Client: My target is a stress responsive protein from Planctomycetota, and my binder is a nanobody.

Target sequence: MLSHAVYFTMKDKGSIKSLIESCRTHLTNHPGVLSFAVGTCASEYDRQVNDRDFDVALEIIFESHAAHDTYQTSDRHQQFIADNAEKWAQVRVFDVDVDTLERN

Starting nanobody: QLQLVESGGGLVQAGGSLRLSCTASGSYYFAGWFRQGPGKEREFVAYIWLDTGSTYYADSVKGRFTISRDNAKNTLYLQMNSLKSEDTAVYYCAALEASRRPSRMVWGKGTRVTVSS

Predicted complex (target, then binder):
Amino acid sequence: MLSHAVYFTMKDKGSIKSLIESCRTHLTNHPGVLSFAVGTCASEYDRQVNDRDFDVALEIIFESHAAHDTYQTSDRHQQFIADNAEKWAQVRVFDVDVDTLERN
Amino acid sequence: QLQLVESGGGLVQAGGSLRLSCTASGSYYFAGWFRQGPGKEREFVAYIWLDTGSTYYADSVKGRFTISRDNAKNTLYLQMNSLKSEDTAVYYCAALEASRRPSRMVWGKGTRVTVSS
Repeated sequence: MLSHAVYFTMKDKGSIKSLIESCRTHLTNHPGVLSFAVGTCASEYDRQVNDRDFDVALEIIFESHAAHDTYQTSDRHQQFIADNAEKWAQVRVFDVDVDTLERN
Repeated sequence: QLQLVESGGGLVQAGGSLRLSCTASGSYYFAGWFRQGPGKEREFVAYIWLDTGSTYYADSVKGRFTISRDNAKNTLYLQMNSLKSEDTAVYYCAALEASRRPSRMVWGKGTRVTVSS
């Protein structure tokens, strides 16, 4: 089970909405996805420990590394990059081997 | 800090060929070409992943353009064949840098391609 999290800083904040829509269009409904979330920085949480240096976060939990690898090479993922890479100022990627997932 | 320098732009007749080059001063995860035609928004052309060599092309250039890389020279190429007037644009090299974190998208200054009929 793998958590794949991507944090984007946009060149132009006017592009935040279009990036999120592109995530919905191209990055949802992939095989082996257990959880899909995309959103913006919740800036009301501004404690000093909070890292707020991002505009859009994409957080996906895959059932396996194989499901993640299939997603990474998919045509829809490549189209997402092709459509949106020019909009990114910075990108941070975190891949986690998930030990515990609790659903309520 | 990663720097990208494009070259190879110029004037070419429709149906002709041109090869663009982009020399990088450092490492990157992927790099590609984007273009901006007169009065148009910048659009994707092609990119390549450094680690796998996987390539992806815009539909408008598939079968006519080929992206490639010379690892020894740290240089990215765009071979443009069967050029059309609609290919007239400023072509930009762009890369997601690998030498520091957070990774930044880095852009070259662009090289102009003009396709005459």

How does the starting design sit?

Consultant: The structures and outcomes here are all computational estimates, and none has been measured. Numbering runs sequentially along each chain, without an antibody scheme.

The nanobody covers a target helix and a neighbouring strand. Its Phe30, Phe44, Tyr47, Trp49 and Tyr56 gather around the helix face formed by Gln78, Gln79, Ile81, Ala82 and Ala85. Its CDR3 loop follows the strand, with backbone hydrogen bonds from Ser103 to target Val91 and from Met105 to target Ala89.

Client: What happens with Ser103→Ala, in CDR3?

Consultant: Predicted affinity rises, and this becomes the running best. Alanine keeps the backbone hydrogen bond to target Val91, which does not need serine's hydroxyl. The unchanged contact leaves the gain unexplained.

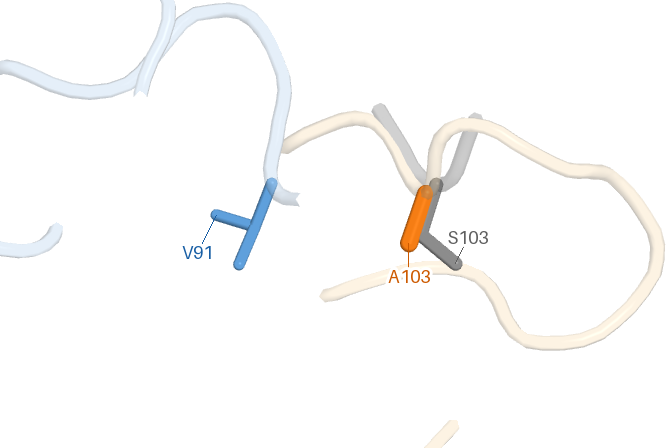
Ser103→Ala beside target Val91, with the old side chain gray, the new one orange and target residues blue. Throughout, dashed lines are the polar contacts of just the one model drawn; the discussion ignores those that don't recur across predictions.

Client: And Tyr47→Leu, at the edge of CDR2, with Met105→Leu in CDR3?

Consultant: The pair comes out behind in the prediction. Tyr47 hydrogen-bonds to target Gln78 and lies against Ile81 and Ala82, whereas leucine keeps only Ile81. Leu105 still meets target Ala85 but loses methionine's contact with Trp88 and the backbone bond to Ala89. Binder Phe30 also loses Ala85. Either mutation could be responsible, and neither is kept.

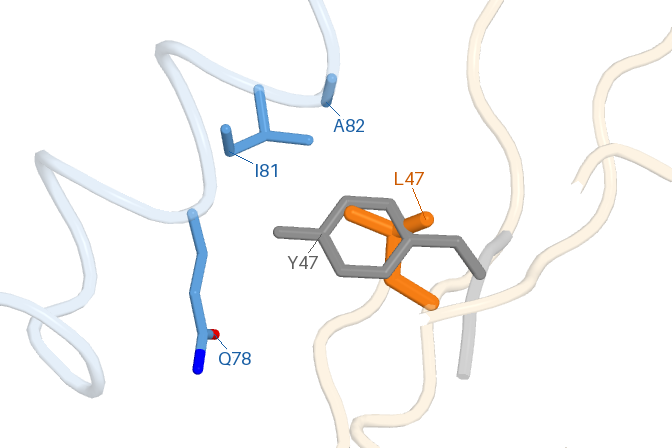
Tyr47→Leu with target Gln78, Ile81 and Ala82.

Client: What about Pro102→Tyr with Ala103→Ser, both in CDR3?

Consultant: Predicted affinity falls. Proline rests against target Gln90, tyrosine reaches Arg92 as well, and the backbone bond at 103 persists. Losing proline's rigidity may cost something, but this step also reverses the earlier gain, so tyrosine cannot be singled out.

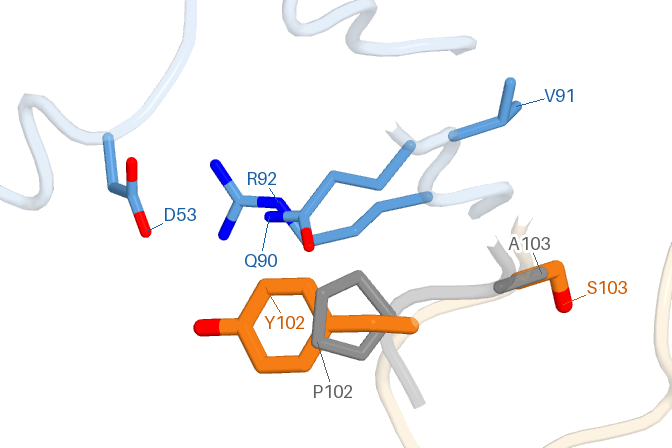
Pro102→Tyr and Ala103→Ser with target Asp53, Gln90, Val91 and Arg92.

Client: How does Pro102→Ile fare by itself?

Consultant: It comes out far behind in the prediction. Proline sits against target Gln90, but with isoleucine the nanobody cannot be placed reliably, leaving no new contacts to compare. Proline's ring restricts the backbone and may shape the loop for pairing with the strand.

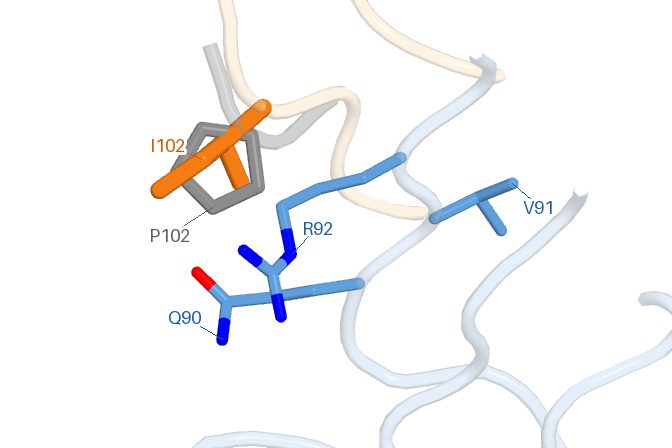
Pro102→Ile with target Gln90, Val91 and Arg92.

Client: And Leu96→Phe, near the base of CDR3?

Consultant: Predicted affinity falls sharply. Leucine only grazes target Val91, and phenylalanine leaves the binding arrangement uncertain. Perhaps the rigid ring crowds the base of the loop, since a light contact need not mean spare room.

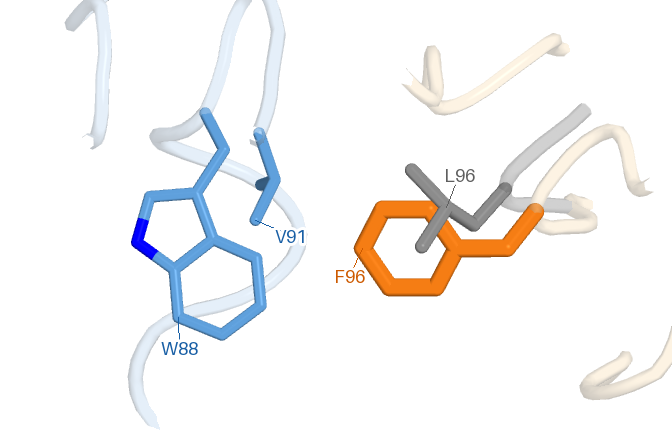
Leu96→Phe with target Trp88 and Val91.

Client: Further along that loop, what does Arg100→Ser do?

Consultant: The prediction is about level, so the running best still carries only Ser103→Ala. Neither arginine nor serine holds a lasting contact with the target, which suggests this positive charge contributes little.

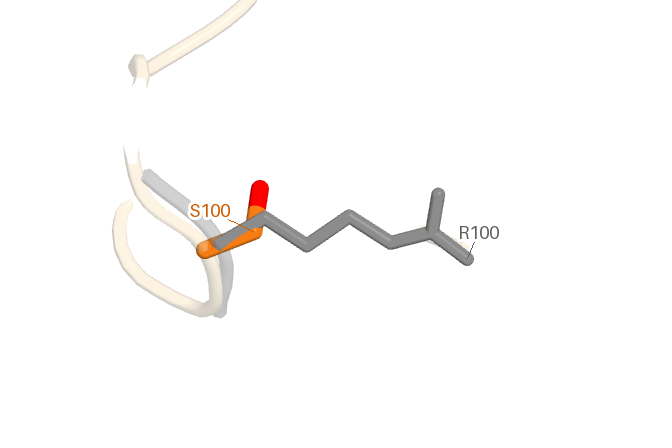
Arg100→Ser, with no target residue near enough to draw.

Client: What about Ala103→Trp?

Consultant: That brings a large fall in predicted affinity. Alanine bonds to target Val91 through its backbone, while the tryptophan variant has no dependable placement. Backbone pairing draws chains close together, so a bulky indole may be hard to accommodate.

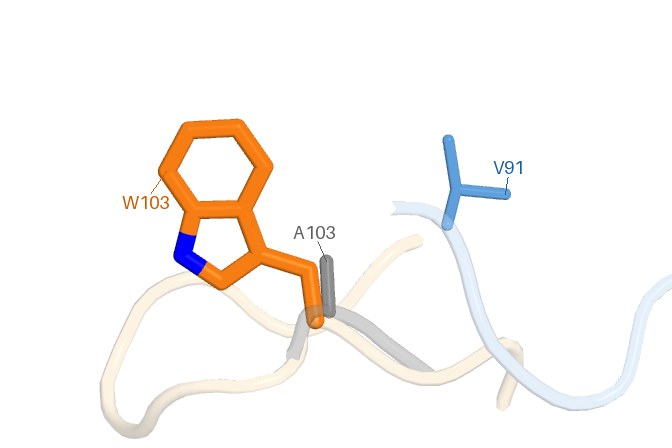
Ala103→Trp beside target Val91.

Client: And Ala103→Met?

Consultant: Methionine comes out behind in the prediction. The bond to target Val91 survives, but binder Met105 loses target Ala85 while binder Phe34 picks up Glu86. A long, flexible side chain seems to fit only by shifting the surrounding interface.

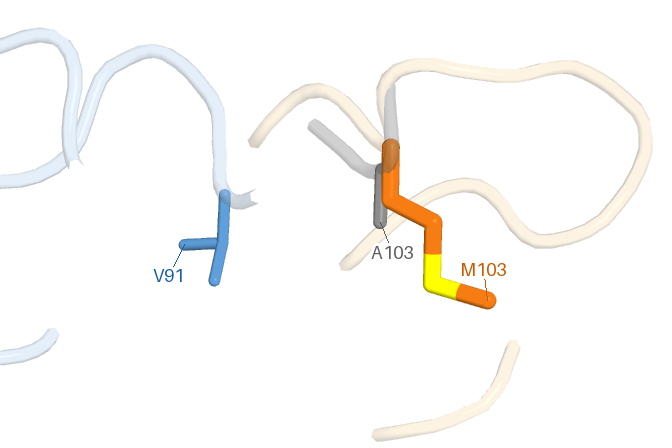
Ala103→Met beside target Val91.

Client: Suppose Tyr56→Leu, at the far end of CDR2, comes with Ala103→Val?

Consultant: Predicted affinity falls steeply. In the running best, Tyr56 hydrogen-bonds to the backbone of target Thr73 and leans on Gln78. Leucine has no hydroxyl and keeps only the Gln78 contact, while binder Tyr47 loses its hold on that glutamine altogether. Val103 retains the bond to target Val91, and binder Phe34 gains Glu86. The lost hydrogen bonds are a plausible cause, though this step cannot separate the mutations.

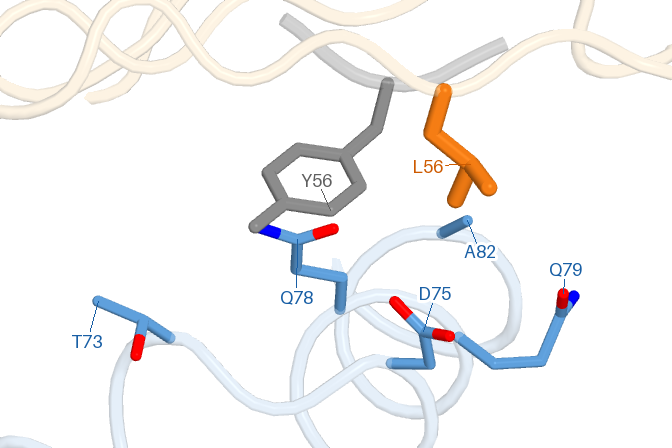
Tyr56→Leu with target Thr73, Asp75, Gln78, Gln79 and Ala82.

Client: What does Trp49→Gln do in CDR2?

Consultant: It puts the design behind in the prediction. Tryptophan hydrogen-bonds to target Gln78 and covers Ile81, whereas glutamine merely brushes Gln72 and Gln78. Binder Phe30 gains target Trp88, apparently without compensating. An indole offers both a hydrogen-bond donor and a broad nonpolar face, which probably suits this mixed patch.

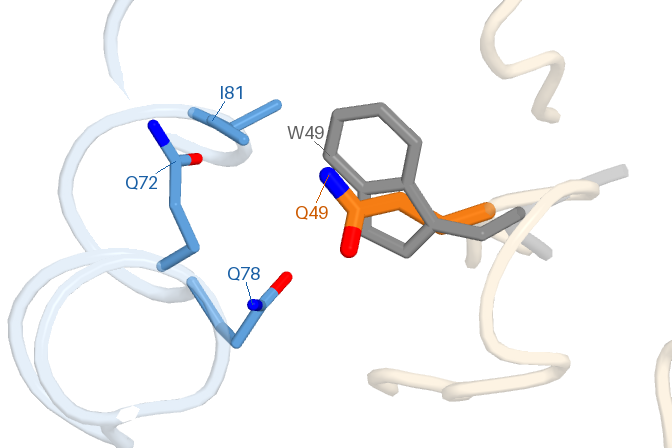
Trp49→Gln with target Gln72, Gln78 and Ile81.

Client: Back in CDR3, how about Arg101→Gly?

Consultant: This comes out ahead in the prediction, so the running best now carries Gly101 and Ala103. Arginine has no stable target partner, glycine only skims target Val91, and binder Pro102 loses Gln90. Those contacts do not explain the gain, though glycine might let the loop turn with less strain.

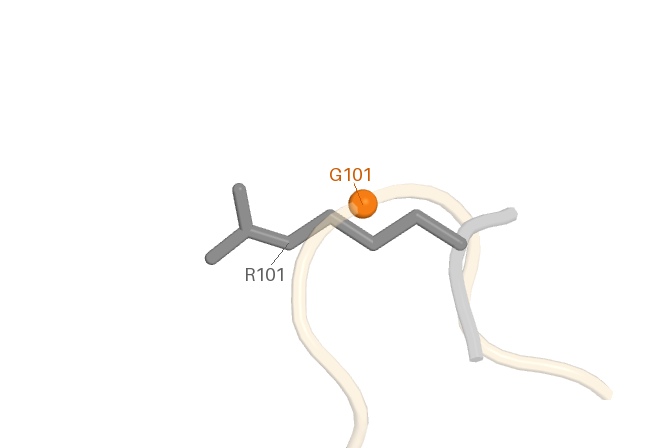
Arg101→Gly, with no target residue close enough to show.

Client: And Tyr29→Ile in CDR1, together with Ala103→Ser?

Consultant: Predicted affinity rises, and the running best becomes Ile29 and Gly101 with serine restored at 103. Neither residue at 29 engages the target consistently. Ser103 keeps the bond to target Val91, and binder Pro102 regains Gln90. Isoleucine might act indirectly, or serine might suit a loop containing Gly101, so the credit stays with the pair.

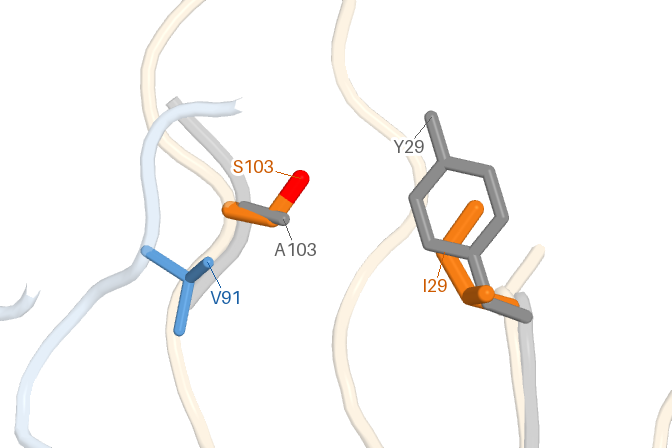
Ala103→Ser and Tyr29→Ile, with target Val91.

Client: Next door, what happens with Phe30→Met?

Consultant: Predicted affinity falls. Phenylalanine lies across target Ile81 and Ala85, while methionine scarcely reaches Ile81. Binder Arg42 gains a contact with target Glu86, but the flat ring appears to be the better cover for this nonpolar part of the helix.

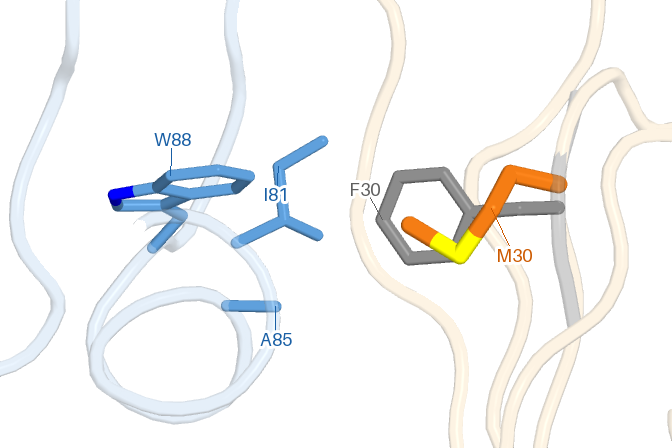
Phe30→Met with target Ile81, Ala85 and Trp88.

Client: What about Tyr47→Gln with Tyr56→His?

Consultant: Together they come out far behind in the prediction. Gln47 preserves the hydrogen bonding to target Gln78, and His56 preserves that to Gln79. Yet both lose the tyrosines' contact with target Ala82, and binder Phe34 loses Glu86. Their separate effects are unknown, but hydrogen bonds seem insufficient without the packing around them.

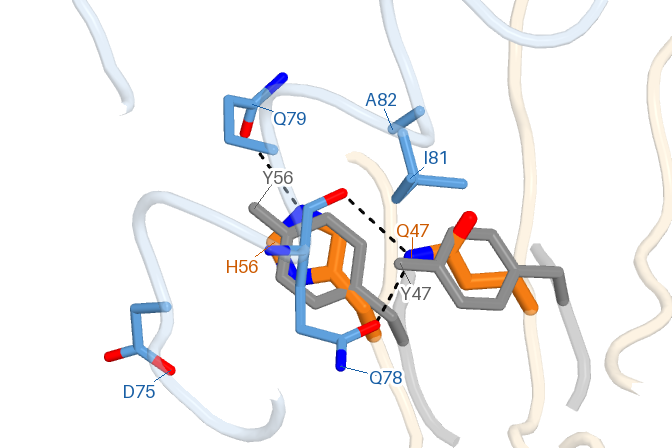
Tyr56→His and Tyr47→Gln with target Asp75, Gln78, Gln79, Ile81 and Ala82.

Client: And Tyr56→Arg alone?

Consultant: The fall in predicted affinity is large. Arginine still lies against target Gln78 and Gln79 and hydrogen-bonds to the latter, but it misses Ala82. Binder Trp49 also loses its bond to Gln78. A slender, flexible chain probably cannot fill the space that tyrosine's ring does.

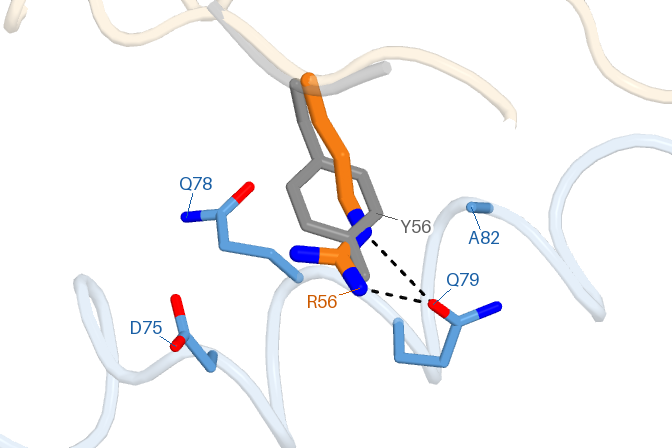
Tyr56→Arg with target Asp75, Gln78, Gln79 and Ala82.

Client: How does Tyr56→Leu do on its own?

Consultant: It comes out far behind in the prediction. Leucine touches target Gln78 and Gln79 but gives up Ala82 and the hydrogen bond to Gln79. Binder Tyr47 and Trp49 also stop hydrogen-bonding to Gln78, although Trp49 now rests against it. This suggests that Tyr56 helps hold its neighbours in position on the helix.

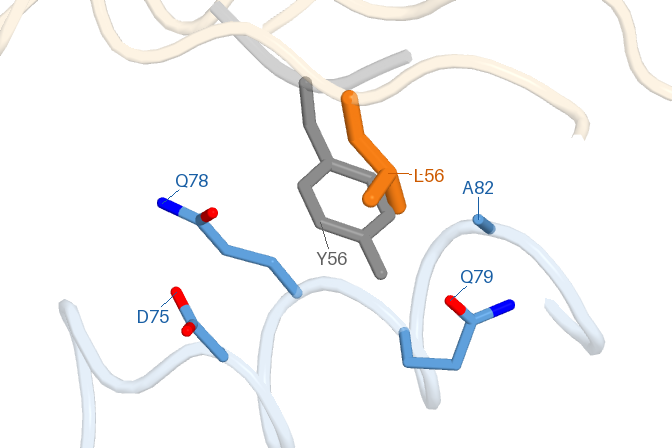
Tyr56→Leu with target Asp75, Gln78, Gln79 and Ala82.

Client: What does Ser103→Thr do?

Consultant: Predicted affinity falls. Threonine keeps the backbone bond and adds packing against target Val91. Elsewhere, binder Phe30, Phe34 and Met105 lose target Ala85, Glu86 and Trp88, respectively. The extra methyl may gain its local contact by unsettling the wider fit.

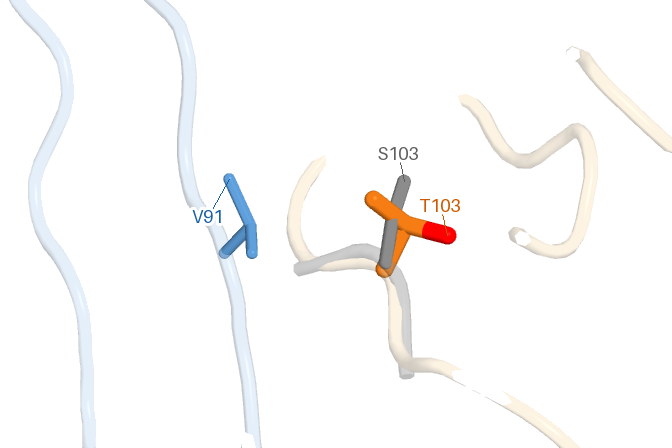
Ser103→Thr beside target Val91.

Client: And its CDR3 neighbour, Arg104→Trp?

Consultant: That lands far behind in the prediction. Arginine only brushes target Ala89 and Gln90, while tryptophan presses against both, so the contacts do not account for the loss. Swapping a flexible, charged side chain for a rigid ring might disturb the loop.

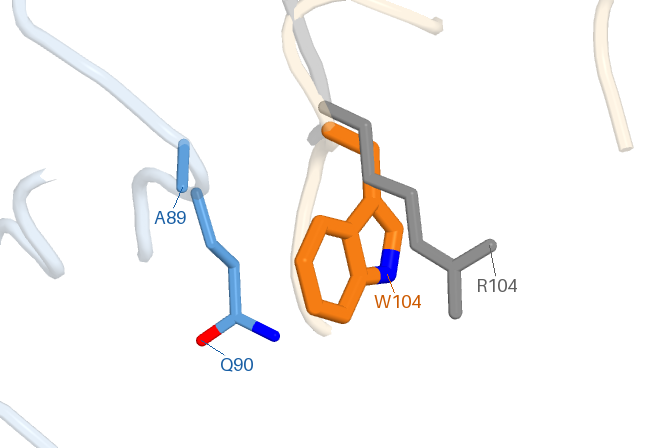
Arg104→Trp with target Ala89 and Gln90.

Client: Which design is best overall?

Consultant: The one carrying Tyr29→Ile and Arg101→Gly, with the original serine at 103. It comes out far ahead of the start in the prediction, and its interface is modelled with confidence, although neither changed residue makes a firm target contact.

Final nanobody: QLQLVESGGGLVQAGGSLRLSCTASGSYIFAGWFRQGPGKEREFVAYIWLDTGSTYYADSVKGRFTISRDNAKNTLYLQMNSLKSEDTAVYYCAALEASRGPSRMVWGKGTRVTVSS

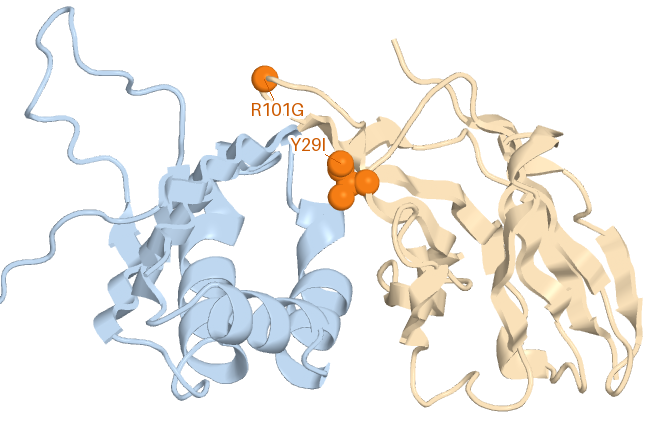
The whole final complex, with the target pale blue, the binder pale orange and side chains that differ from the start as orange spheres.

Client: So what does this target want from a binder?

Consultant: Against the helix, the predictions favor aromatic side chains. Binder Tyr47, Trp49 and Tyr56 together hydrogen-bond to target Gln78 and Gln79 while covering Ile81 and Ala82, and binder Phe30 spans Ile81 and Ala85. Binder Phe44 on Ala82, and Phe34 and Trp107 on Glu86, complete that face, though no step tests them.

Along the strand, they favor a CDR3 that pairs through its backbone: proline at 102, a small alanine or serine at 103 opposite target Val91, and probably methionine at 105, which bonds to Ala89 and reaches Trp88. Glycine is favored over arginine at 101, and isoleucine at 29 in company with Ser103.

They disfavor replacing the helix-facing aromatics, even with residues that keep the hydrogen bonds, and adding bulk at 96, 103 or 104, even where it makes a new contact.